# Reading a nanobody interface with an anti-sigma F factor antagonist

The starting design is a nanobody (VHH) with no reliably predicted position on its target, an anti-sigma F factor antagonist from Sporomusaceae. All structures and binding effects here are computed, not measured.

Target sequence: MNISTSMKKGILVIRAEGDLDMHVSNQFRQTFDEALDSSGARSAVLNFQGITFVDSSGIGVILGRYKRITAQGGKMAVTNLEPQVQKLFELAGLSQIIHFFNNETEALEML

Starting nanobody: QVQLQESGGGLVQPGGSLRLSCAASGFTFSNYRMSWVRQAPGEGREWVSSISSSGGITYYADSVKGRFTIARDNVKNTLYLLMDSLKSDDTAVYYCAKTVGFLGGRGLYDYWGQGTQVTVSS

Folding the sequences together gives this model.
């Protein structure tokens, strides 16, 4: 899994590609948490362009990061989902709590 | 248009070997996890094996572990299943599947091939 982080308009932007599964869930969690700590951001955008597989561990790590963001009064969005991955996220109930946008620009404007 | 075309099935005796192939087109094959799934007569579909997009990580059902080997060639856009030490219980139609997730103990697949028949009989 390739993960990159940046800051845009005071919002943490995390870009990831590959499999979001049990083999990488700890890496994603640690990278997210360290970036959030060092940046001081309250809100996050997850750009999942290139995420092609997700399992229960991946869903769980996203939920854990959502809880952390909301506990500090922030909002979380996901962008650039492939259609079938988005359908999987909807089946897992993530669309009821996390904002879905087509791309980072839209998310940064609306978040 | 996503297309998956399996081949290499046939009739074999117990203890025999077969090599299945799946030619993929219509998507960037190297970006996706792929799986073999089988369906025996009168039964539901059973996951057999999966392979990561790069080919570096492989997964097997307990029923086939040690006997089957999954592989992929990302240059030729082809998925393989090498089946050794075949048993009558391995008789099924074998499907190549483009894999998008694994939730609740079930694989989630967005496209399937038409399948290739494997029959293990004395």
């Amino acid at each position: 899994m390739n993960i990159s982080t940046s800051m845009k308009k005071g919002i943490l932007v995390i870009r990831a590609e590959g499999d979001l599964d049990m083999h990488v869930s700890n890496q994603f969690r640690q990278t997210f948490d360290e970036a959030l700590d060092s940046s001081g951001a309250r809100s996050a955008v997850l750009n999942f362009q290139g995420i092609t597989f997700v399992d229960s561990s991946g869903i769980g790590v996203i939920l854990g990061r959502y809880k952390r963001i909301t506990a500090q009064g922030g909002k979380m969005a996901v962008t650039n989902l492939e259609p079938q991955v988005q359908k999987l996220f909807e089946l897992a109930g993530l669309s009821q709590i996390i904002h879905f946008f087509n791309n980072e620009t839209e998310a940064l404007e609306m978040l | 248009q996503v297309q998956l075309q399996e081949s290499g099935g046939g009739l074999v005796q117990p203890g025999g070997s077969l090599r299945l192939s799946c030619a993929a087109s219509g998507f960037t094959f190297s970006n996706y996890r792929m799986s073999w799934v089988r369906q025996a007569p009168g039964e539901g579909r059973e996951w057999v094996s999966s392979i990561s997009s790069s080919g570096g990580i492989t997964y097997y059902a307990d029923s086939v572990k040690g006997r089957f080997t999954i592989a992929r060639d990302n240059v030729k856009n082809t998925l393989y299943l090498l089946m050794d030490s075949l048993k009558s219980d391995d008789t099924a139609v074998y499907y190549c599947a483009k894999t998008v997730g694994f939730l609740g103990g079930r694989g989630l697949y967005d496209y399937w091939g038409q399948g290739t028949q494997v029959t293990v009989s004395s």

Residues are numbered sequentially along each chain, not by an antibody scheme. Each design makes one edit to the parent, the best nanobody so far, so edited residues always belong to the binder.

## The CDR1 loop

Design 1. Arg33 in CDR1 has no assignable contacts while the parent's placement is uncertain. What does R33S do?

Result: The modelled interaction gets weaker. This design cannot be placed reliably either, so contacts do not explain the difference.

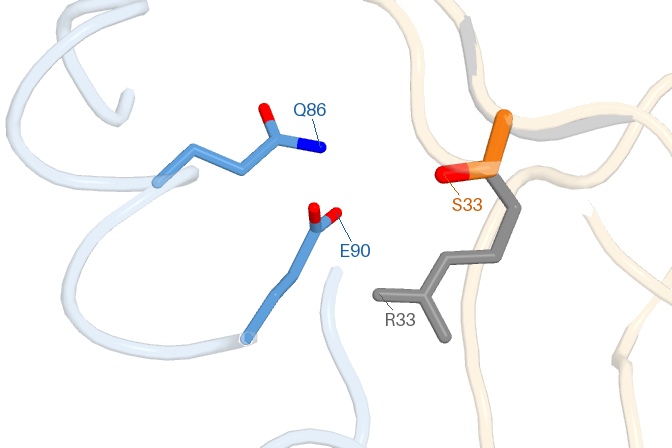
R33S near target Gln86 and Glu90, with the parent overlaid on the new pose (old side chain gray, new one orange, target residues blue). Throughout, dashed lines are the polar contacts of just the one model drawn; the text goes by what most predictions agree on, which may be fewer bonds.

Design 2. Nearby Asn31 likewise has no assignable partner. How does N31R fare?

Result: The edit is predicted to boost binding, and this design becomes the parent. Arg31 packs against target Thr52, makes a backbone hydrogen bond to it, and forms a salt bridge with target Glu82. The charge pairing plausibly helps settle the nanobody in one orientation.

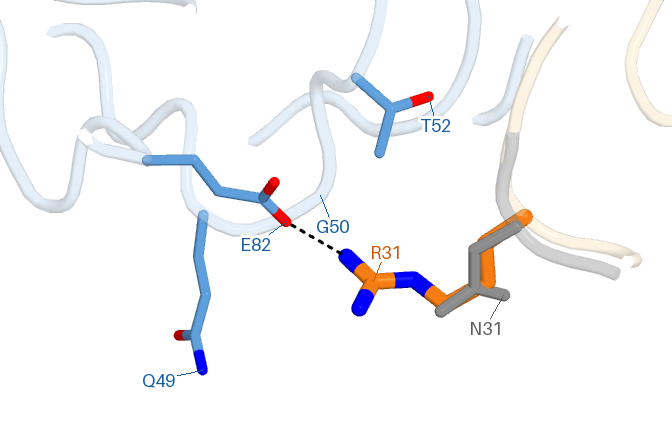
N31R with target Gln49, Gly50, Thr52 and Glu82.

## CDR3 and CDR1 around target Phe53 and Val54

Design 3. Val100 in CDR3 shares a backbone hydrogen bond with target Val54 and rests against target Gln84. What follows from V100F?

Result: The edit is expected to reduce affinity sharply. The nanobody no longer has a dependable pose, leaving no contacts to show why phenylalanine fares poorly.

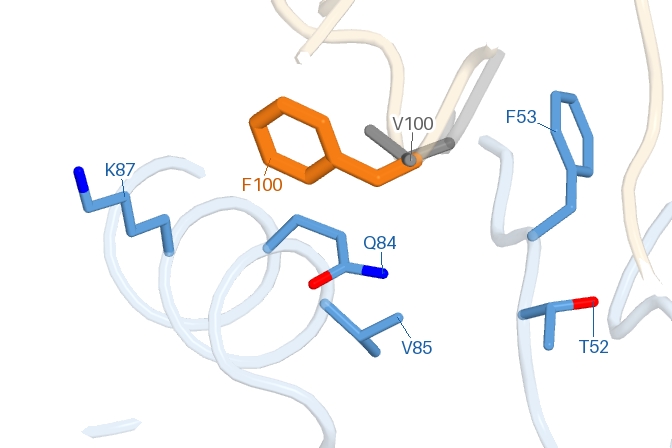
V100F overlaid on the parent's pose, near target Phe53, Gln84 and Lys87.

Design 4. V100N puts a polar amide at the same position, beside target Val54 and Gln84. What is its effect?

Result: The modelled interaction gets much weaker, and placement becomes uncertain. A short polar side chain may offer too little packing to repay the cost of shedding its water.

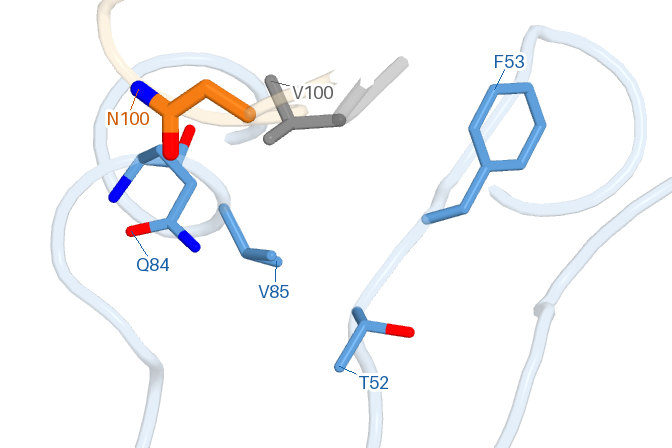
V100N overlaid on the parent's pose, near target Phe53, Gln84 and Val85.

Design 5. In the current parent, Arg33 forms salt bridges with target Asp19 and Asp21 and lies against target Phe53. What happens with R33L?

Result: The edit is predicted to be very harmful, and no clear pose remains. Leucine is hydrophobic and cannot pair with the aspartates, which probably accounts for the loss.

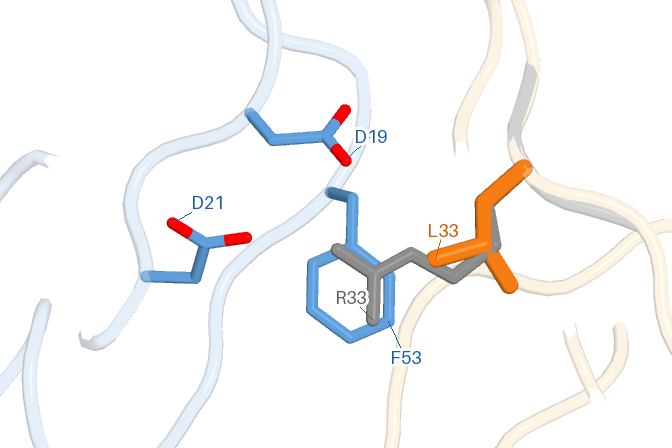
R33L overlaid on the parent's pose, with target Asp19, Asp21 and Phe53.

Design 6. Phe102 in CDR3 touches target Phe53, while its backbone hydrogen-bonds to those of target Val54 and Ser56. How does F102P compare?

Result: It is predicted to diminish binding, and the nanobody's position is unresolved. Proline lacks an amide hydrogen and restricts the main chain, so it may disrupt the backbone pairing.

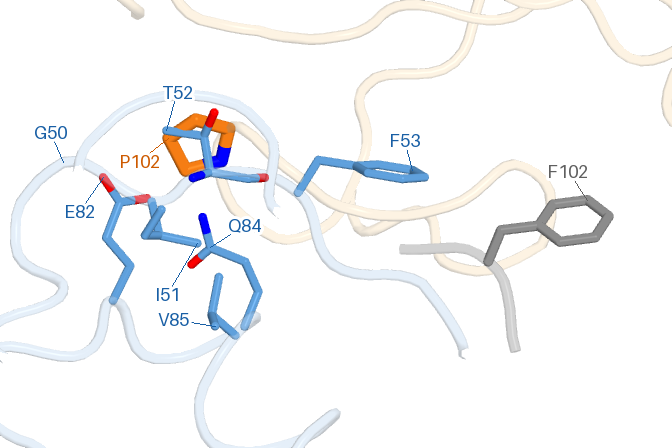
F102P overlaid on the parent's pose, near target Thr52, Phe53 and Gln84.

## CDR2 and CDR3 at target His23 and Leu88

Design 7. Ile57 in CDR2 leans on target His23. What does I57Y change?

Result: The edit is expected to enhance affinity and is carried forward alongside N31R. Tyr57 meets the same histidine, and its flat ring may cover the imidazole better than a branched side chain does.

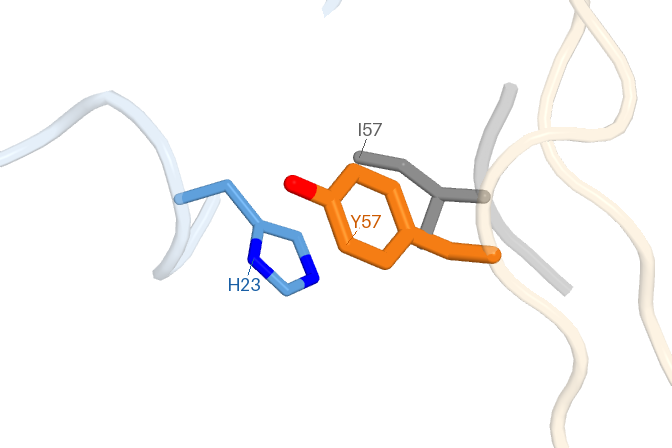
I57Y beside target His23.

Design 8. Leu103 in CDR3 nestles against target Asp55, Ser56 and Leu88. What comes of L103M?

Result: The modelled interaction weakens. Methionine keeps target Leu88 and reaches Ile59, but gives up Asp55 and Ser56. Leucine's branched shape seems to suit this surface better than a longer, more flexible chain.

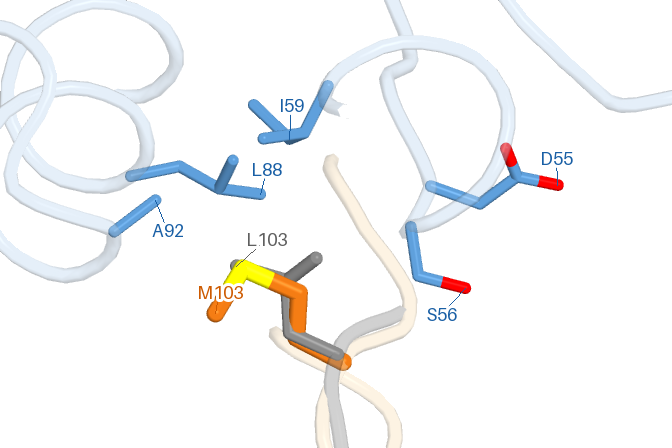
L103M among target Asp55, Ser56, Ile59 and Leu88.

Design 9. Tyr59 in CDR2 hydrogen-bonds to target His23. How does Y59L perform?

Result: The edit is predicted to be harmful. Leu59 makes no lasting contact with the target, probably because it lacks both tyrosine's reach and its hydroxyl.

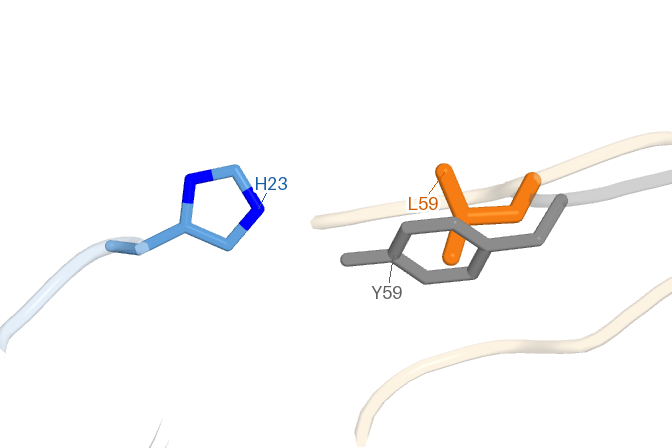
Y59L beside target His23.

## Along CDR3 and neighbouring CDR1

Design 10. F102Y adds a hydroxyl to Phe102, which contacts target Phe53 and pairs with the backbone of target Val54 and Ser56. What is the outcome?

Result: The edit is predicted to be harmless but brings no clear gain, so the parent stays. The Phe53 contact and Val54 bond persist without the Ser56 bond, suggesting that the latter is dispensable.

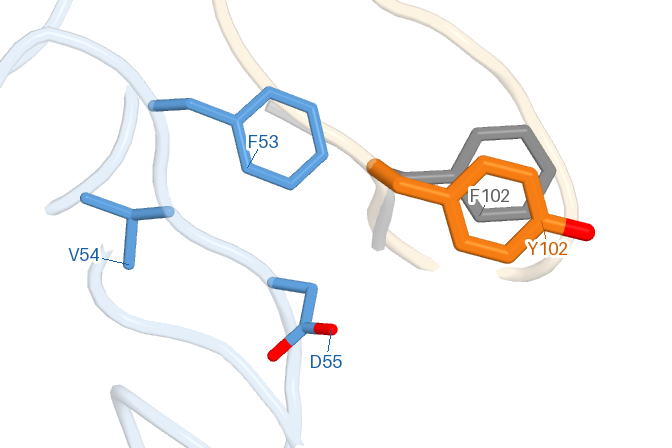
F102Y with target Phe53, Val54 and Asp55.

Design 11. Gly107 in CDR3 has no consistent contact with the target. What does G107I do?

Result: Expected affinity is about the same, and the parent is kept. Ile107 finds no steady partner either, so this position probably lies outside the interface. Elsewhere, binder Phe102 loses its packing against target Phe53 at no apparent cost.

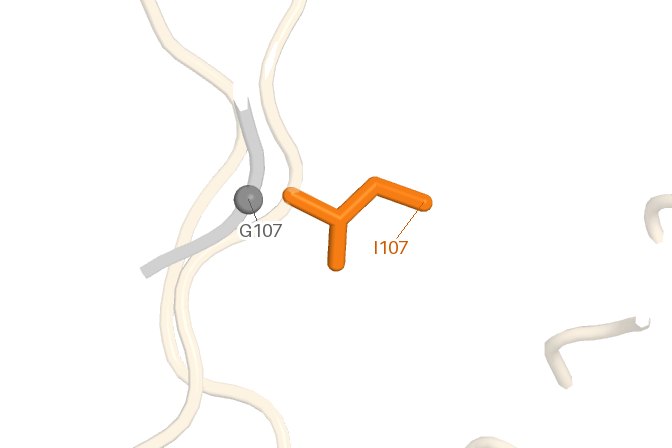
G107I, with no target residue near enough to draw.

Design 12. Tyr32 in CDR1 sits against target Thr52 and hydrogen-bonds to target Glu82. What is the effect of Y32F?

Result: The edit is expected to reduce affinity. The ring still meets Thr52, but the bond to Glu82 is gone. Since only the hydroxyl is removed, that bond is the likely source of tyrosine's advantage.

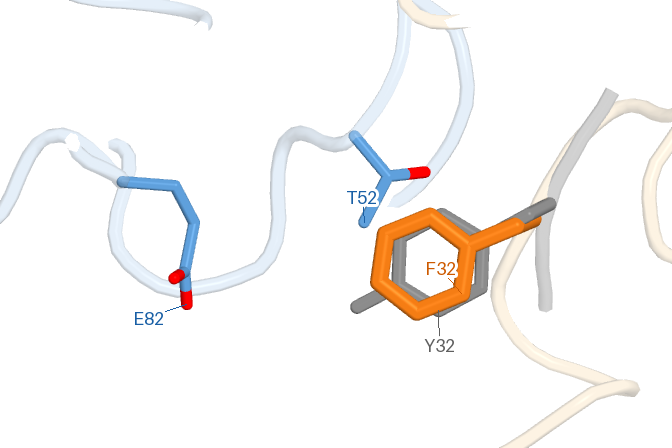
Y32F with target Thr52 and Glu82.

Design 13. Gly101 in CDR3 only grazes target Phe53, Val54 and Leu88. How does G101S fare?

Result: The modelled interaction gets far weaker, with no trustworthy placement. The loop may need backbone angles that favor glycine, or there may be no room for even a small side chain.

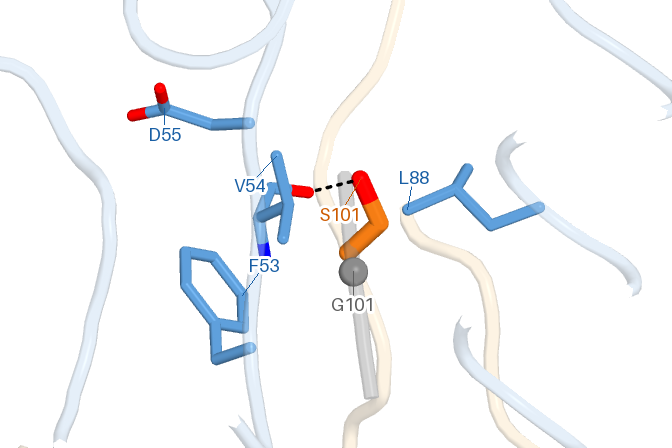
G101S near target Phe53, Val54, Asp55 and Leu88.

Design 14. Val100 bonds to the backbone of target Val54 and touches target Gln84. What happens when V100T swaps a methyl for a hydroxyl?

Result: The edit is predicted to diminish binding. Both contacts survive, so they do not explain the decline. One possibility is that partly burying a hydroxyl so near the backbone is costly.

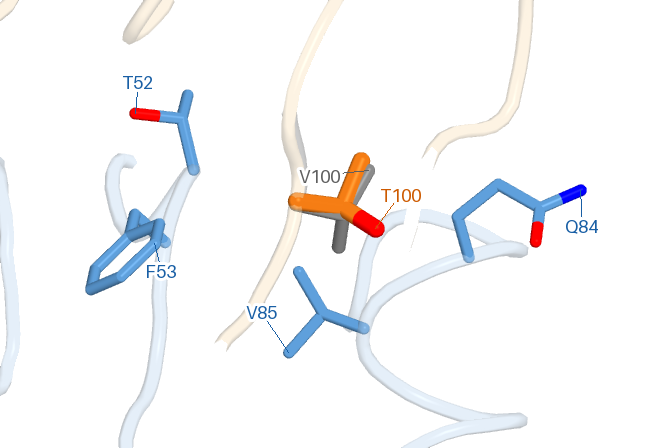
V100T near target Thr52, Phe53, Gln84 and Val85.

Design 15. Phe102 offers its ring to target Phe53 and its backbone to target Val54 and Ser56. What follows from F102T?

Result: The modelled interaction is essentially as strong, and the parent stands. Thr102 keeps only the Val54 bond, while binder Leu103 trades target Ser56 for Leu91. Together with the proline and tyrosine designs, this suggests that the backbone at position 102 matters more than the ring.

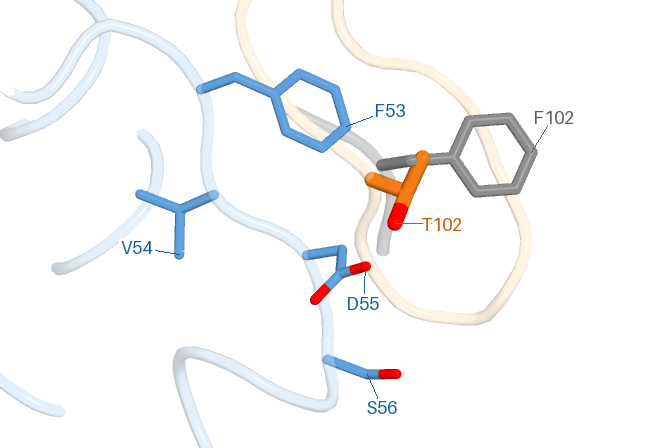
F102T with target Phe53, Val54, Asp55 and Ser56.

Design 16. Arg33 pairs with target Asp19 and Asp21 and touches target Phe53. How does R33I compare with the parent?

Result: It is expected to reduce affinity greatly, and the pose becomes unreliable. Serine, leucine and isoleucine all fall short of arginine, pointing to a need for its positive charge and reach.

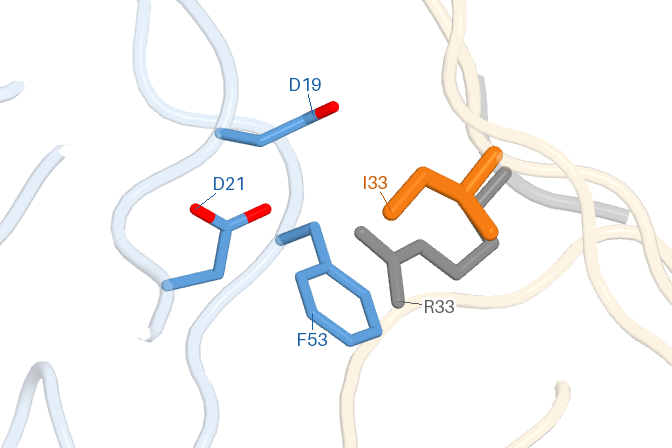
R33I overlaid on the parent's pose, with target Asp19, Asp21 and Phe53.

Design 17. Arg31 has a backbone hydrogen bond to target Thr52 and a salt bridge to target Glu82. What does R31E do?

Result: The edit is predicted to be strongly harmful, leaving no well-defined pose. Glutamate probably repels Glu82, which arginine attracts.

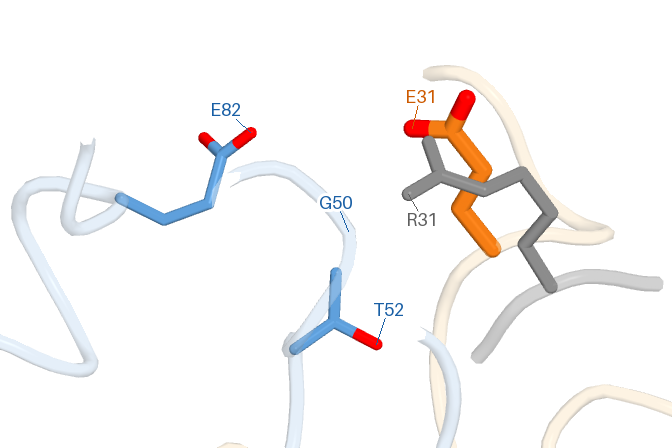
R31E overlaid on the parent's pose, with target Gly50, Thr52 and Glu82.

Design 18. Gly101 lightly brushes target Phe53, Val54 and Leu88. What comes of G101K?

Result: The edit is predicted to diminish binding severely, and the nanobody cannot be placed with confidence. Both small serine and long lysine fare badly, so glycine's value probably lies in having no side chain.

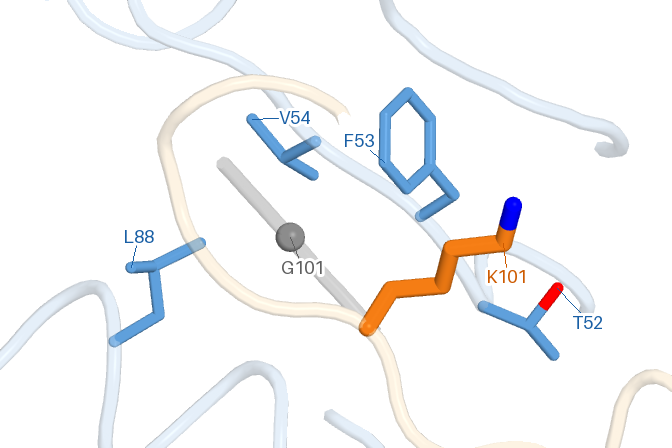
G101K overlaid on the parent's pose, near target Phe53, Val54 and Leu88.

Design 19. Val100 pairs with the backbone of target Val54 and lies against target Gln84. How does V100Y perform?

Result: The modelled interaction gets much stronger, and the edit is kept. Tyr100 preserves both contacts and also reaches target Leu88, so added packing likely contributes.

A ring alone cannot be the explanation, because V100F is predicted to be very harmful. Tyrosine's hydroxyl may suit a partly exposed site, although no hydrogen bond to it is identified. The two edits also have different parents, with Ile57 in one and Tyr57 in the other, so the comparison does not isolate the hydroxyl.

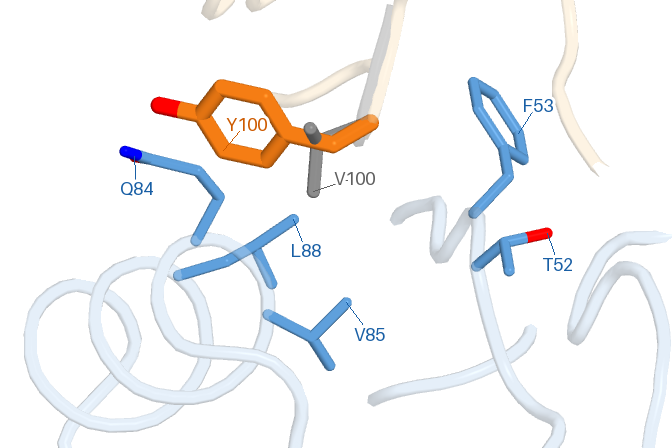
V100Y with target Phe53, Gln84, Val85 and Leu88.

## The whole interface

The best design overall is Design 19, which carries N31R, I57Y and V100Y. It has a confidently modelled interface and is predicted to bind far better than the start.

Final nanobody: QVQLQESGGGLVQPGGSLRLSCAASGFTFSRYRMSWVRQAPGEGREWVSSISSSGGYTYYADSVKGRFTIARDNVKNTLYLLMDSLKSDDTAVYYCAKTYGFLGGRGLYDYWGQGTQVTVSS

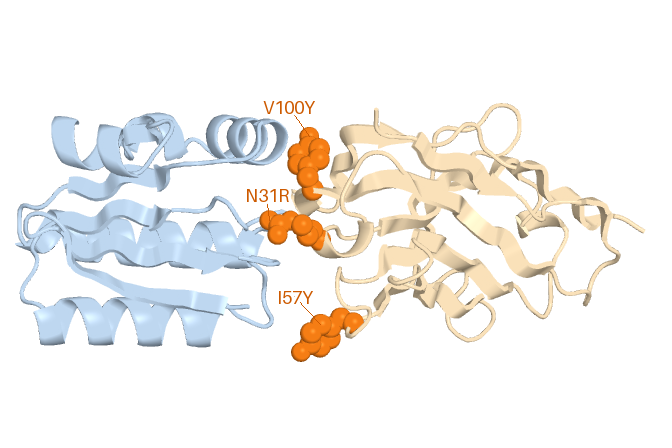
The final complex, with the target pale blue, the binder pale orange and the side chains from N31R, I57Y and V100Y as orange spheres.

The predictions favor a binder whose CDR3 pairs with the backbone of target Val54 through positions 100 and 102. Tyrosine is the preferred residue at 100, where it meets target Gln84 and Leu88, and glycine is preferred at 101. Position 102 accepts phenylalanine, tyrosine or threonine. Binder Leu103 supplies branched hydrophobic packing against target Asp55, Ser56 and Leu88. Binder Thr99, Leu108 and Asp110 touch target Phe53, Leu88 and Gln84, respectively, though no edit tests them.

Around this core, the predictions favor positive charges and hydrogen-bond donors facing the target's acidic loop residues. Binder Arg33 pairs with target Asp19 and Asp21, and binder Tyr32 bonds to target Glu82. Arginine is also favored at binder position 31, although the final model retains only its backbone bond to target Thr52. In CDR2, tyrosines at 57 and 59 engage target His23, the first by packing and the second by a hydrogen bond.

In the binder, the predictions argue against removing the charge at 33, placing an acid at 31, giving up the tyrosine hydrogen bonds at 32 or 59, and adding a side chain at 101. They also disfavor proline at 102, methionine at 103, and asparagine, threonine or phenylalanine at 100.